# Substitutions in a minibinder against a bivalve globin

The starting design is a 76-residue, three-helix minibinder directed at a globin domain-containing protein from Pteriomorphia. All structures and outcomes described here are computed, and none has been confirmed by experiment.

Target sequence: MGCTLSGIEDANREKRELETYVTAEDIRLVKESWKIVGQDLDGAGMMVFHKLFEKNKDLKRLFQNMTHTEADGELVLDEERLRAHSRIVMDGLGAAVESLEDSVILTNILIVMGERHAGYNVRPEMVSLLWPAIRDTFKEKLEDDFTPDIARAWTHVFDYLKARFQEGIRRGRNQKNEM

Starting design: MSDDDDERERERRERALEEMRESFKRVLEPLRSHVSPADRKRYRRIVLRLMAMAVQLFPPDYDAAEEFLRLFRKLL

Computed backbone of the complex, before any changes:
Amino acid sequence: MGCTLSGIEDANREKRELETYVTAEDIRLVKESWKIVGQDLDGAGMMVFHKLFEKNKDLKRLFQNMTHTEADGELVLDEERLRAHSRIVMDGLGAAVESLEDSVILTNILIVMGERHAGYNVRPEMVSLLWPAIRDTFKEKLEDDFTPDIARAWTHVFDYLKARFQEGIRRGRNQKNEM
Amino acid sequence: MSDDDDERERERRERALEEMRESFKRVLEPLRSHVSPADRKRYRRIVLRLMAMAVQLFPPDYDAAEEFLRLFRKLL
């Protein structure tokens, strides 16, 4: 199956997969709301990760690139590192939004990234933990513009991103087991 | 001992970087069949931004991940 699919057959399958999660209207709403959120990616990124760690206090140990250890041994958020690295996350989310109309590209990237992370003991639920922090950030940034339709559109997009990344992880783990 | 250890560490790092380059090529290869030559630079940048995000979100090995991102910026 994998070696028998042409680029066209792969494209059609992945386009159909995207369409089970995300409508054209979802894409329009996500791009529209992103124009507002994207005006302050540093602020949005900082808020997302503050909310993530408030909701999941044990996660700081997984994000050494955003933390440092104080003299008493306490692991705390490093505001300078947090700003830099959370901006990278928000920039990547913007790239995902930009590529929603190119389902073959986005899907392939997500699957390969999942395959590469299969060997890192990645917790697949991390995407599920990230979404409430992003949702609450968007609610604050968009205020009255955070309509139920926009919230649903972003939920559909995140479900798609999660499903394809987790599929990549599953594929990477199966490849190791078949060796 | 110290010199031998430094050389072995350098060789391990270089091998890890080559494996990461091969992963990046695997992400890019399907794009050649779906993306016009005029759009390939734009889509390579999209790939880099998405890979950079994934590294920040799922980071069991930050040292390797940071070196991976440094390499990918050079491939743009």

The binder's first helix rests V27 and L31 on target I109, V112 and I105. Its second helix lays L50, M53 and L57 along a largely nonpolar surface running from target A95 past V89 to L130, and F58 in the following loop reaches target H117, M126 and F165. Salt bridges join binder R26 to target E115, and binder R42 and R49 to target E98. Substitutions always refer to the binder, and each variant is compared with the working design, the best so far.

## 1. V27E, L50F and A52I

Here V27E, L50F and A52I sharply lower predicted binding. No reliable pose emerges, so the new contacts are unknown. V27 covers target I109 and V112, L50 covers target A95, A96, L106 and I109, and A52 only grazes the target. A charge or a rigid ring may suit these nonpolar sites poorly, but neither is tested alone.

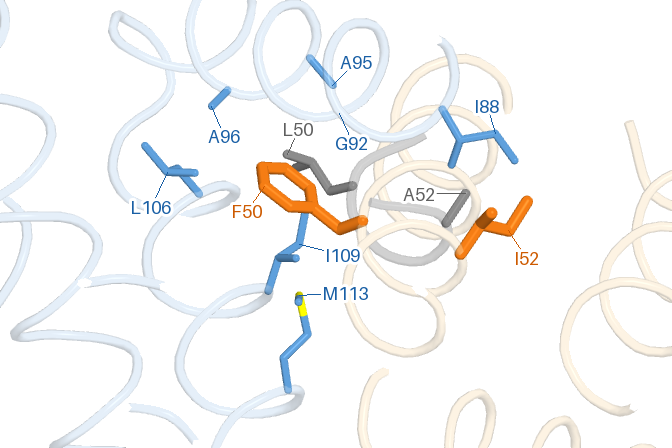
L50F and A52I near target I88, A95 and I109, with old side chains gray, new ones orange and target residues blue. These views use one predicted model apiece and draw its polar contacts as dashes; the description keeps to bonds found in a majority of the models.

## 2. A54S, L57W and P60I

A54S, L57W and P60I together are predicted to weaken binding. S54 and I60 keep their predecessors' contacts with target M113 and Y120, respectively. W57 retains target L130 but trades F49 and V89 for M126, suggesting that tryptophan cannot sit where leucine does. The starting design stays.

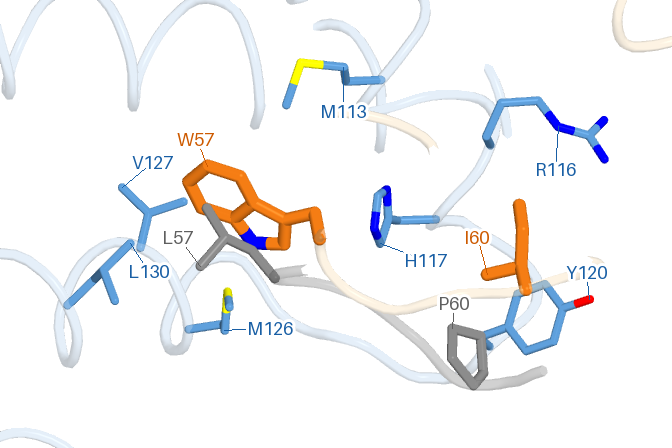
L57W and P60I near target Y120, M126 and L130.

## 3. V47A and A52S

The V47A, A52S variant is predicted to bind about as well and is not adopted. The shorter A47 largely withdraws from target I109, while position 52 remains peripheral. The pose shifts and binder M51 takes up I109, perhaps compensating.

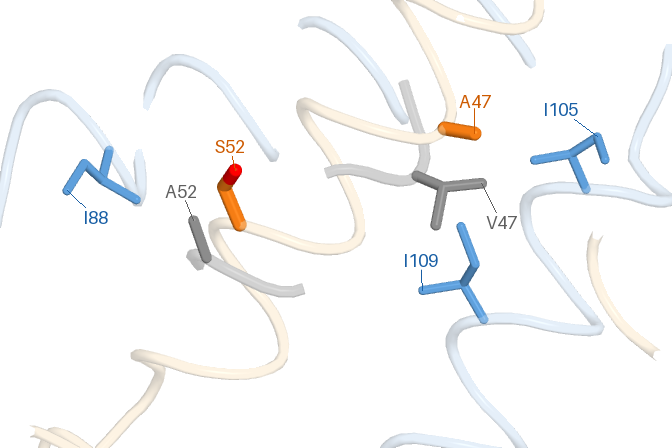
V47A and A52S near target I88, I105 and I109.

## 4. M53N

If M53N is made, the binder is expected to bind worse. Methionine lies on target V89 and G92, where the absence of a glycine side chain leaves room for close packing. Asparagine gives no trustworthy pose, plausibly because it is too short and polar for this patch. M53 stays.

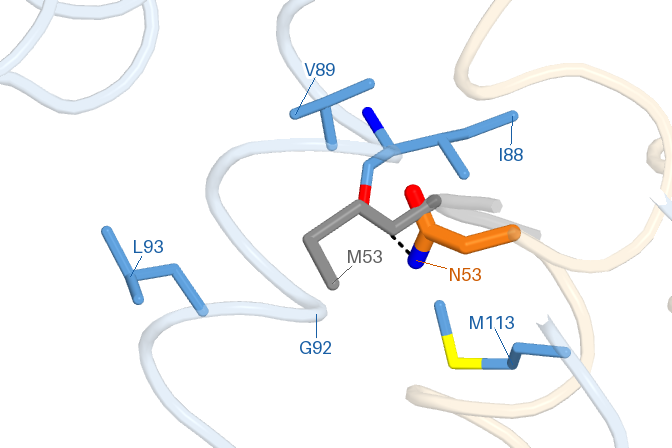
M53N near target V89, G92 and L93.

## 5. S23D

Here S23D raises predicted binding. Serine forms a hydrogen bond with target R116, whereas aspartate forms a salt bridge with it and packs against both R116 and V112. Charge complementarity is the likely benefit, and D23 enters the working design.

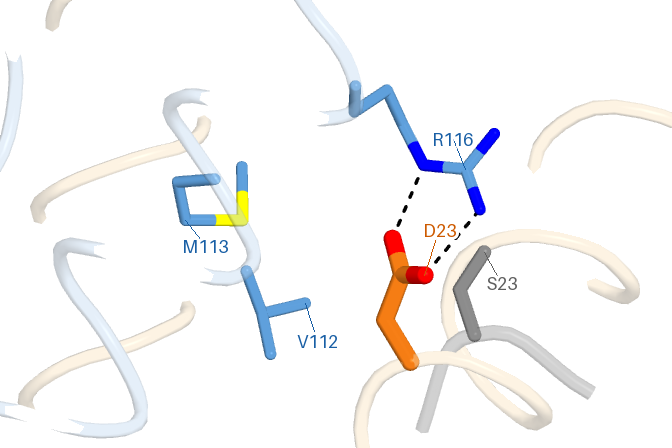
S23D near target V112 and R116.

## 6. P30F, Q56A and P60G

P30F, Q56A and P60G leave predicted binding essentially as it is. F30 gains packing on target I105 and N108. A56 keeps target H85 but loses N65 and V89, and G60 leaves target Y120. Gains and losses may cancel, and none of the three is retained.

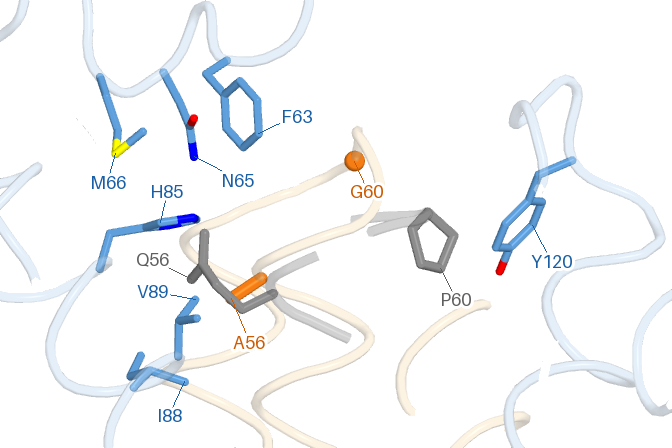
Q56A and P60G near target N65, H85 and Y120.

## 7. L57S and F58W

The L57S, F58W variant is predicted to bind far worse. In the working design, L57 meets target F63, V89 and L130, and F58 meets target H117, M126 and F165. The variant has no dependable pose. Shrinking one hydrophobic anchor while enlarging its neighbor probably spoils the fit.

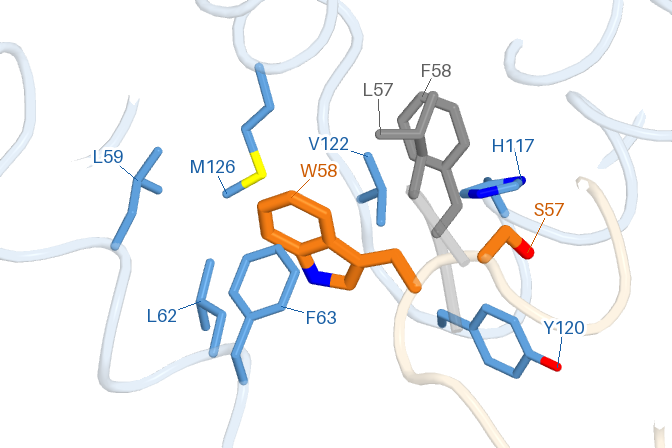
L57S and F58W near target F63, H117 and M126.

## 8. F58I

If F58I is made, the binder is expected to bind worse. Isoleucine still touches target H117 and picks up Y120, but loses M126, F165 and the backbone hydrogen bond to H117. The flat phenyl ring appears to fit this site better than a branched chain, and F58 stays.

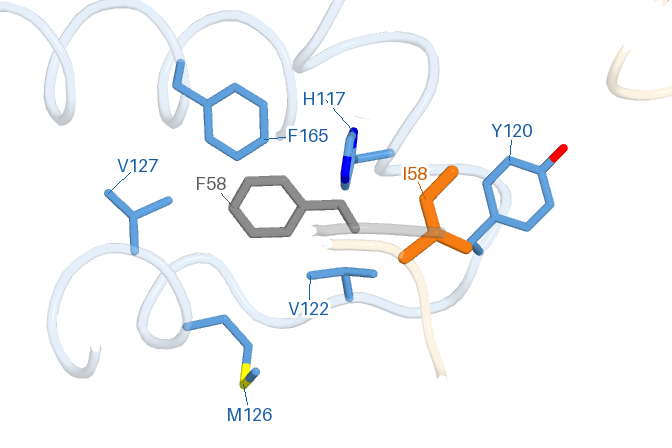
F58I near target H117, Y120, M126 and F165.

## 9. L50Q and L57F

Here L50Q and L57F lower predicted binding. Q50 forms hydrogen bonds with target S99 and the A95 backbone, giving up L106, while F57 adds target F49 and M126. These extra contacts do not explain the decline, though burying a polar amide may cost more than its bonds return. Both leucines stay.

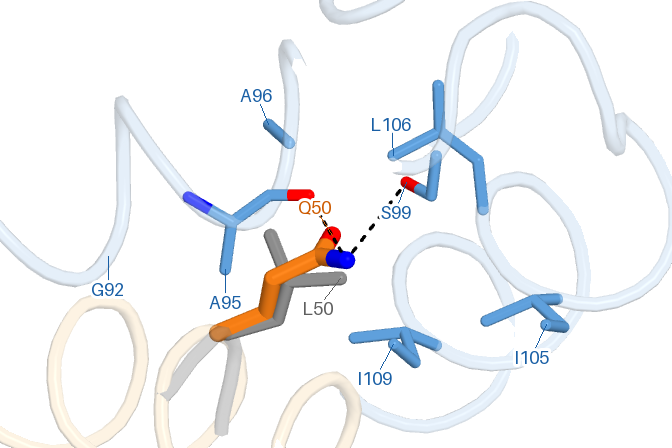
L50Q near target A95, S99 and L106.

## 10. V27R and H34N

V27R and H34N are predicted to weaken binding greatly. R27 leaves target I109 and pairs with E115, while binder R26 loses its own bridge to that glutamate. N34 loses the histidine's hydrogen bond to target D102. The new bridge thus seems merely to replace an old one at the expense of packing, and the pair is discarded.

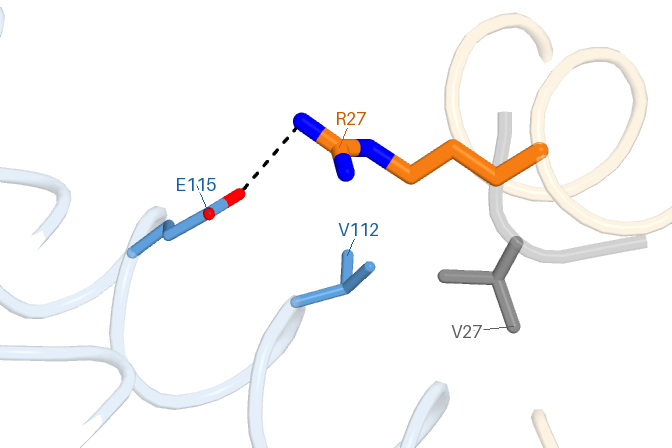
V27R near target V112 and E115, with the old binder laid onto the new pose.

## 11. P60G

The P60G variant is predicted to bind about as well. Proline packs on target Y120 and glycine scarcely reaches it, so this contact appears dispensable. The working design is unchanged.

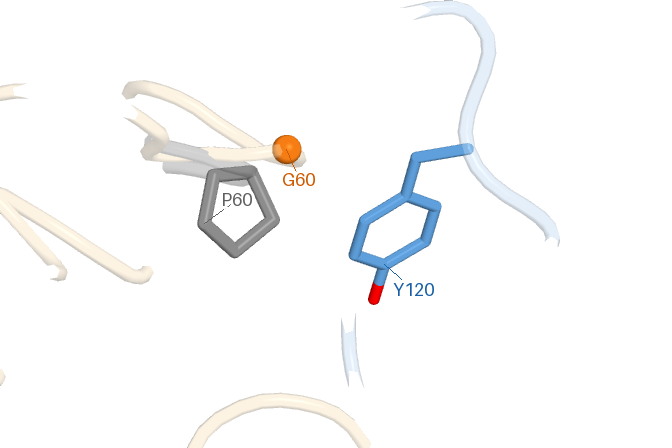
P60G beside target Y120.

## 12. L50M, M51F and P60G

With L50M, M51F and P60G, the binder is expected to bind better, and all three are carried forward. M50 keeps target A95, A96 and I109, while F51 takes over the packing on target M113. Elsewhere, binder E22 gains a salt bridge to target R116, and binder R26 and P30 engage target N108. Since P60G alone makes little difference, the gain probably involves the other two, perhaps through a subtle reseating of the helices.

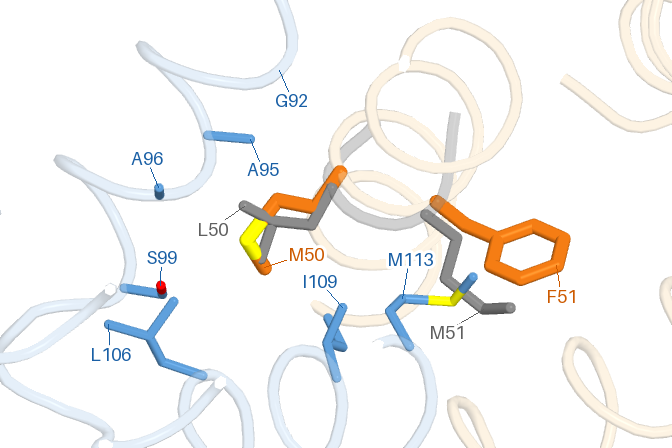
L50M and M51F near target A95, I109 and M113.

## 13. V27M and Y62E

Here V27M and Y62E raise predicted binding, and both join the working design. M27 preserves the packing on target I109 and V112 and adds a backbone hydrogen bond to N108, while binder L31 and V35 settle on target I105. E62 gives up the tyrosine's contacts with target L62 and N65. A better-seated first helix is a plausible cause, although the two substitutions cannot be separated.

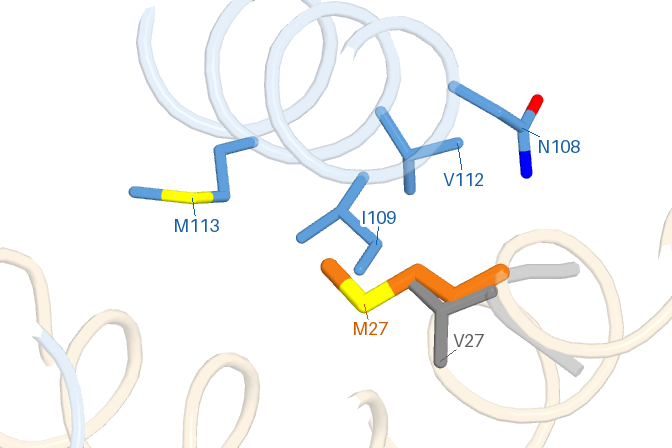
V27M near target N108, I109 and V112.

## 14. F58I and P59T

F58I and P59T are predicted to weaken binding greatly and are set aside. This time I58 keeps the phenylalanine's partners and adds target M113 and R116, while T59 only brushes target R123. Those contacts do not explain the loss. F58I is already unfavorable alone, and removing proline may also loosen the loop.

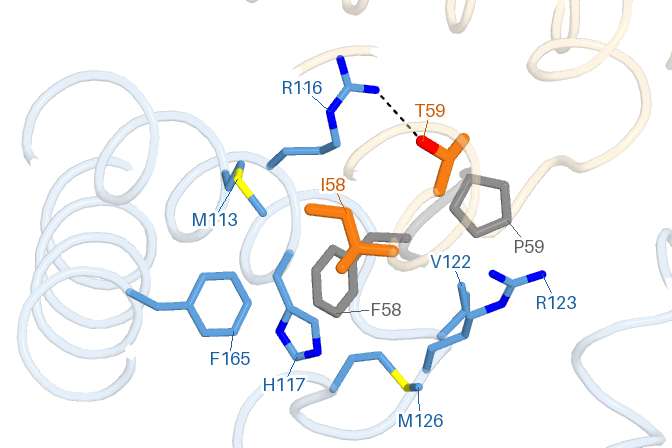
F58I and P59T near target H117, R123 and F165.

## 15. P59T and E62A

The P59T, E62A variant is predicted to bind far worse and is not kept. Neither original residue holds a steady contact, and A62 gains one with target H85. Binder R26 and Q56, however, lose hydrogen bonds to target N108 and N65. The recurrence of P59T in a large decline suggests that proline shapes the loop, though it is never replaced alone.

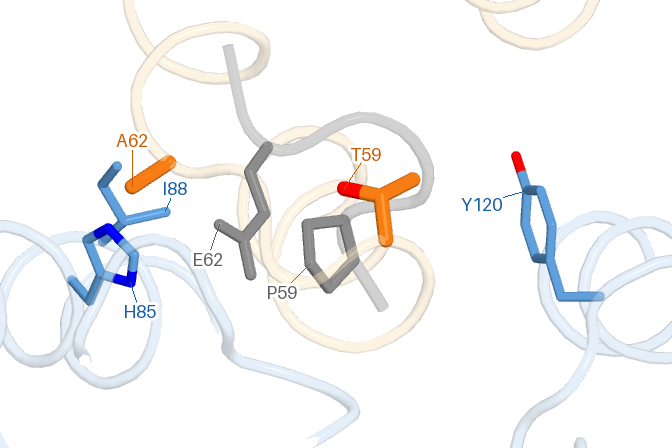
P59T and E62A near target H85, I88 and Y120, with the old binder laid onto the new pose.

## 16. P30F

If P30F is made, the binder is expected to bind far worse. The ring extends proline's contact with target N108 to V104 and I105, but binder R26 and M27 both lose their backbone hydrogen bonds to N108. It may disturb a seating of the first helix that developed after variant 6, where P30F was tolerated alongside other substitutions. P30 stays.

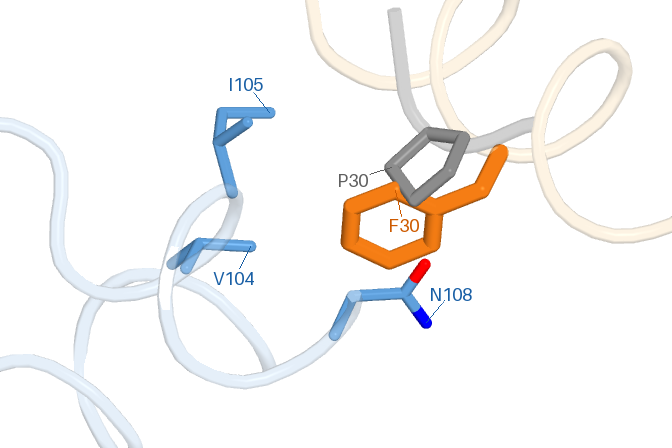
P30F near target V104, I105 and N108.

## The final design

The best design is variant 13, carrying S23D, V27M, L50M, M51F, P60G and Y62E. It has a confidently modelled interface and is predicted to bind far better than the start.

Final design: MSDDDDERERERRERALEEMREDFKRMLEPLRSHVSPADRKRYRRIVLRMFAMAVQLFPGDEDAAEEFLRLFRKLL

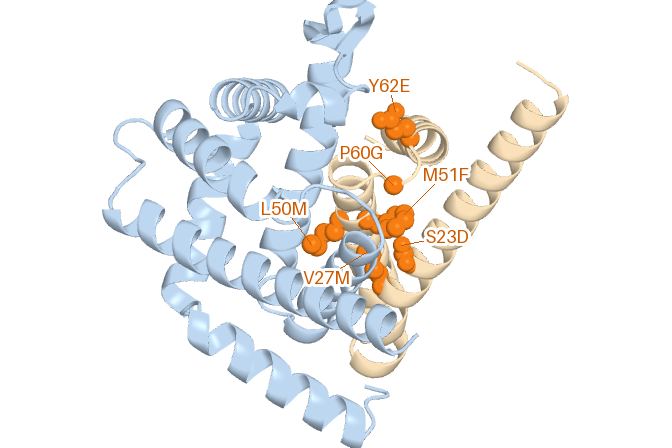
The final complex, with the target pale blue, the binder pale orange and side chains that differ from the start as orange spheres.

## What the target wants from a binder

The predictions favor a hydrophobic core with complementary charges at its edge. Methionine suits binder positions 27 and 50 over target I109, V112 and A95, although both arrive with other substitutions. Binder M53 over target V89 and G92, L57 against target F63 and L130, and F58 against target H117, M126 and F165 complete the core. At the edge, aspartate at binder position 23 pairs with target R116, while binder R26 and R49 keep their bridges to target E115, D91 and E98.

The predictions favor keeping the binder's proline at 30 and, less certainly, at 59, whereas position 60 tolerates glycine. They argue against asparagine at 53 and isoleucine at 58 and, from combined variants only, against charge at 27, polar side chains at 50 or 57, and aromatic rings at those two positions. Added contacts alone do not ensure better predicted binding, particularly when they displace existing ones.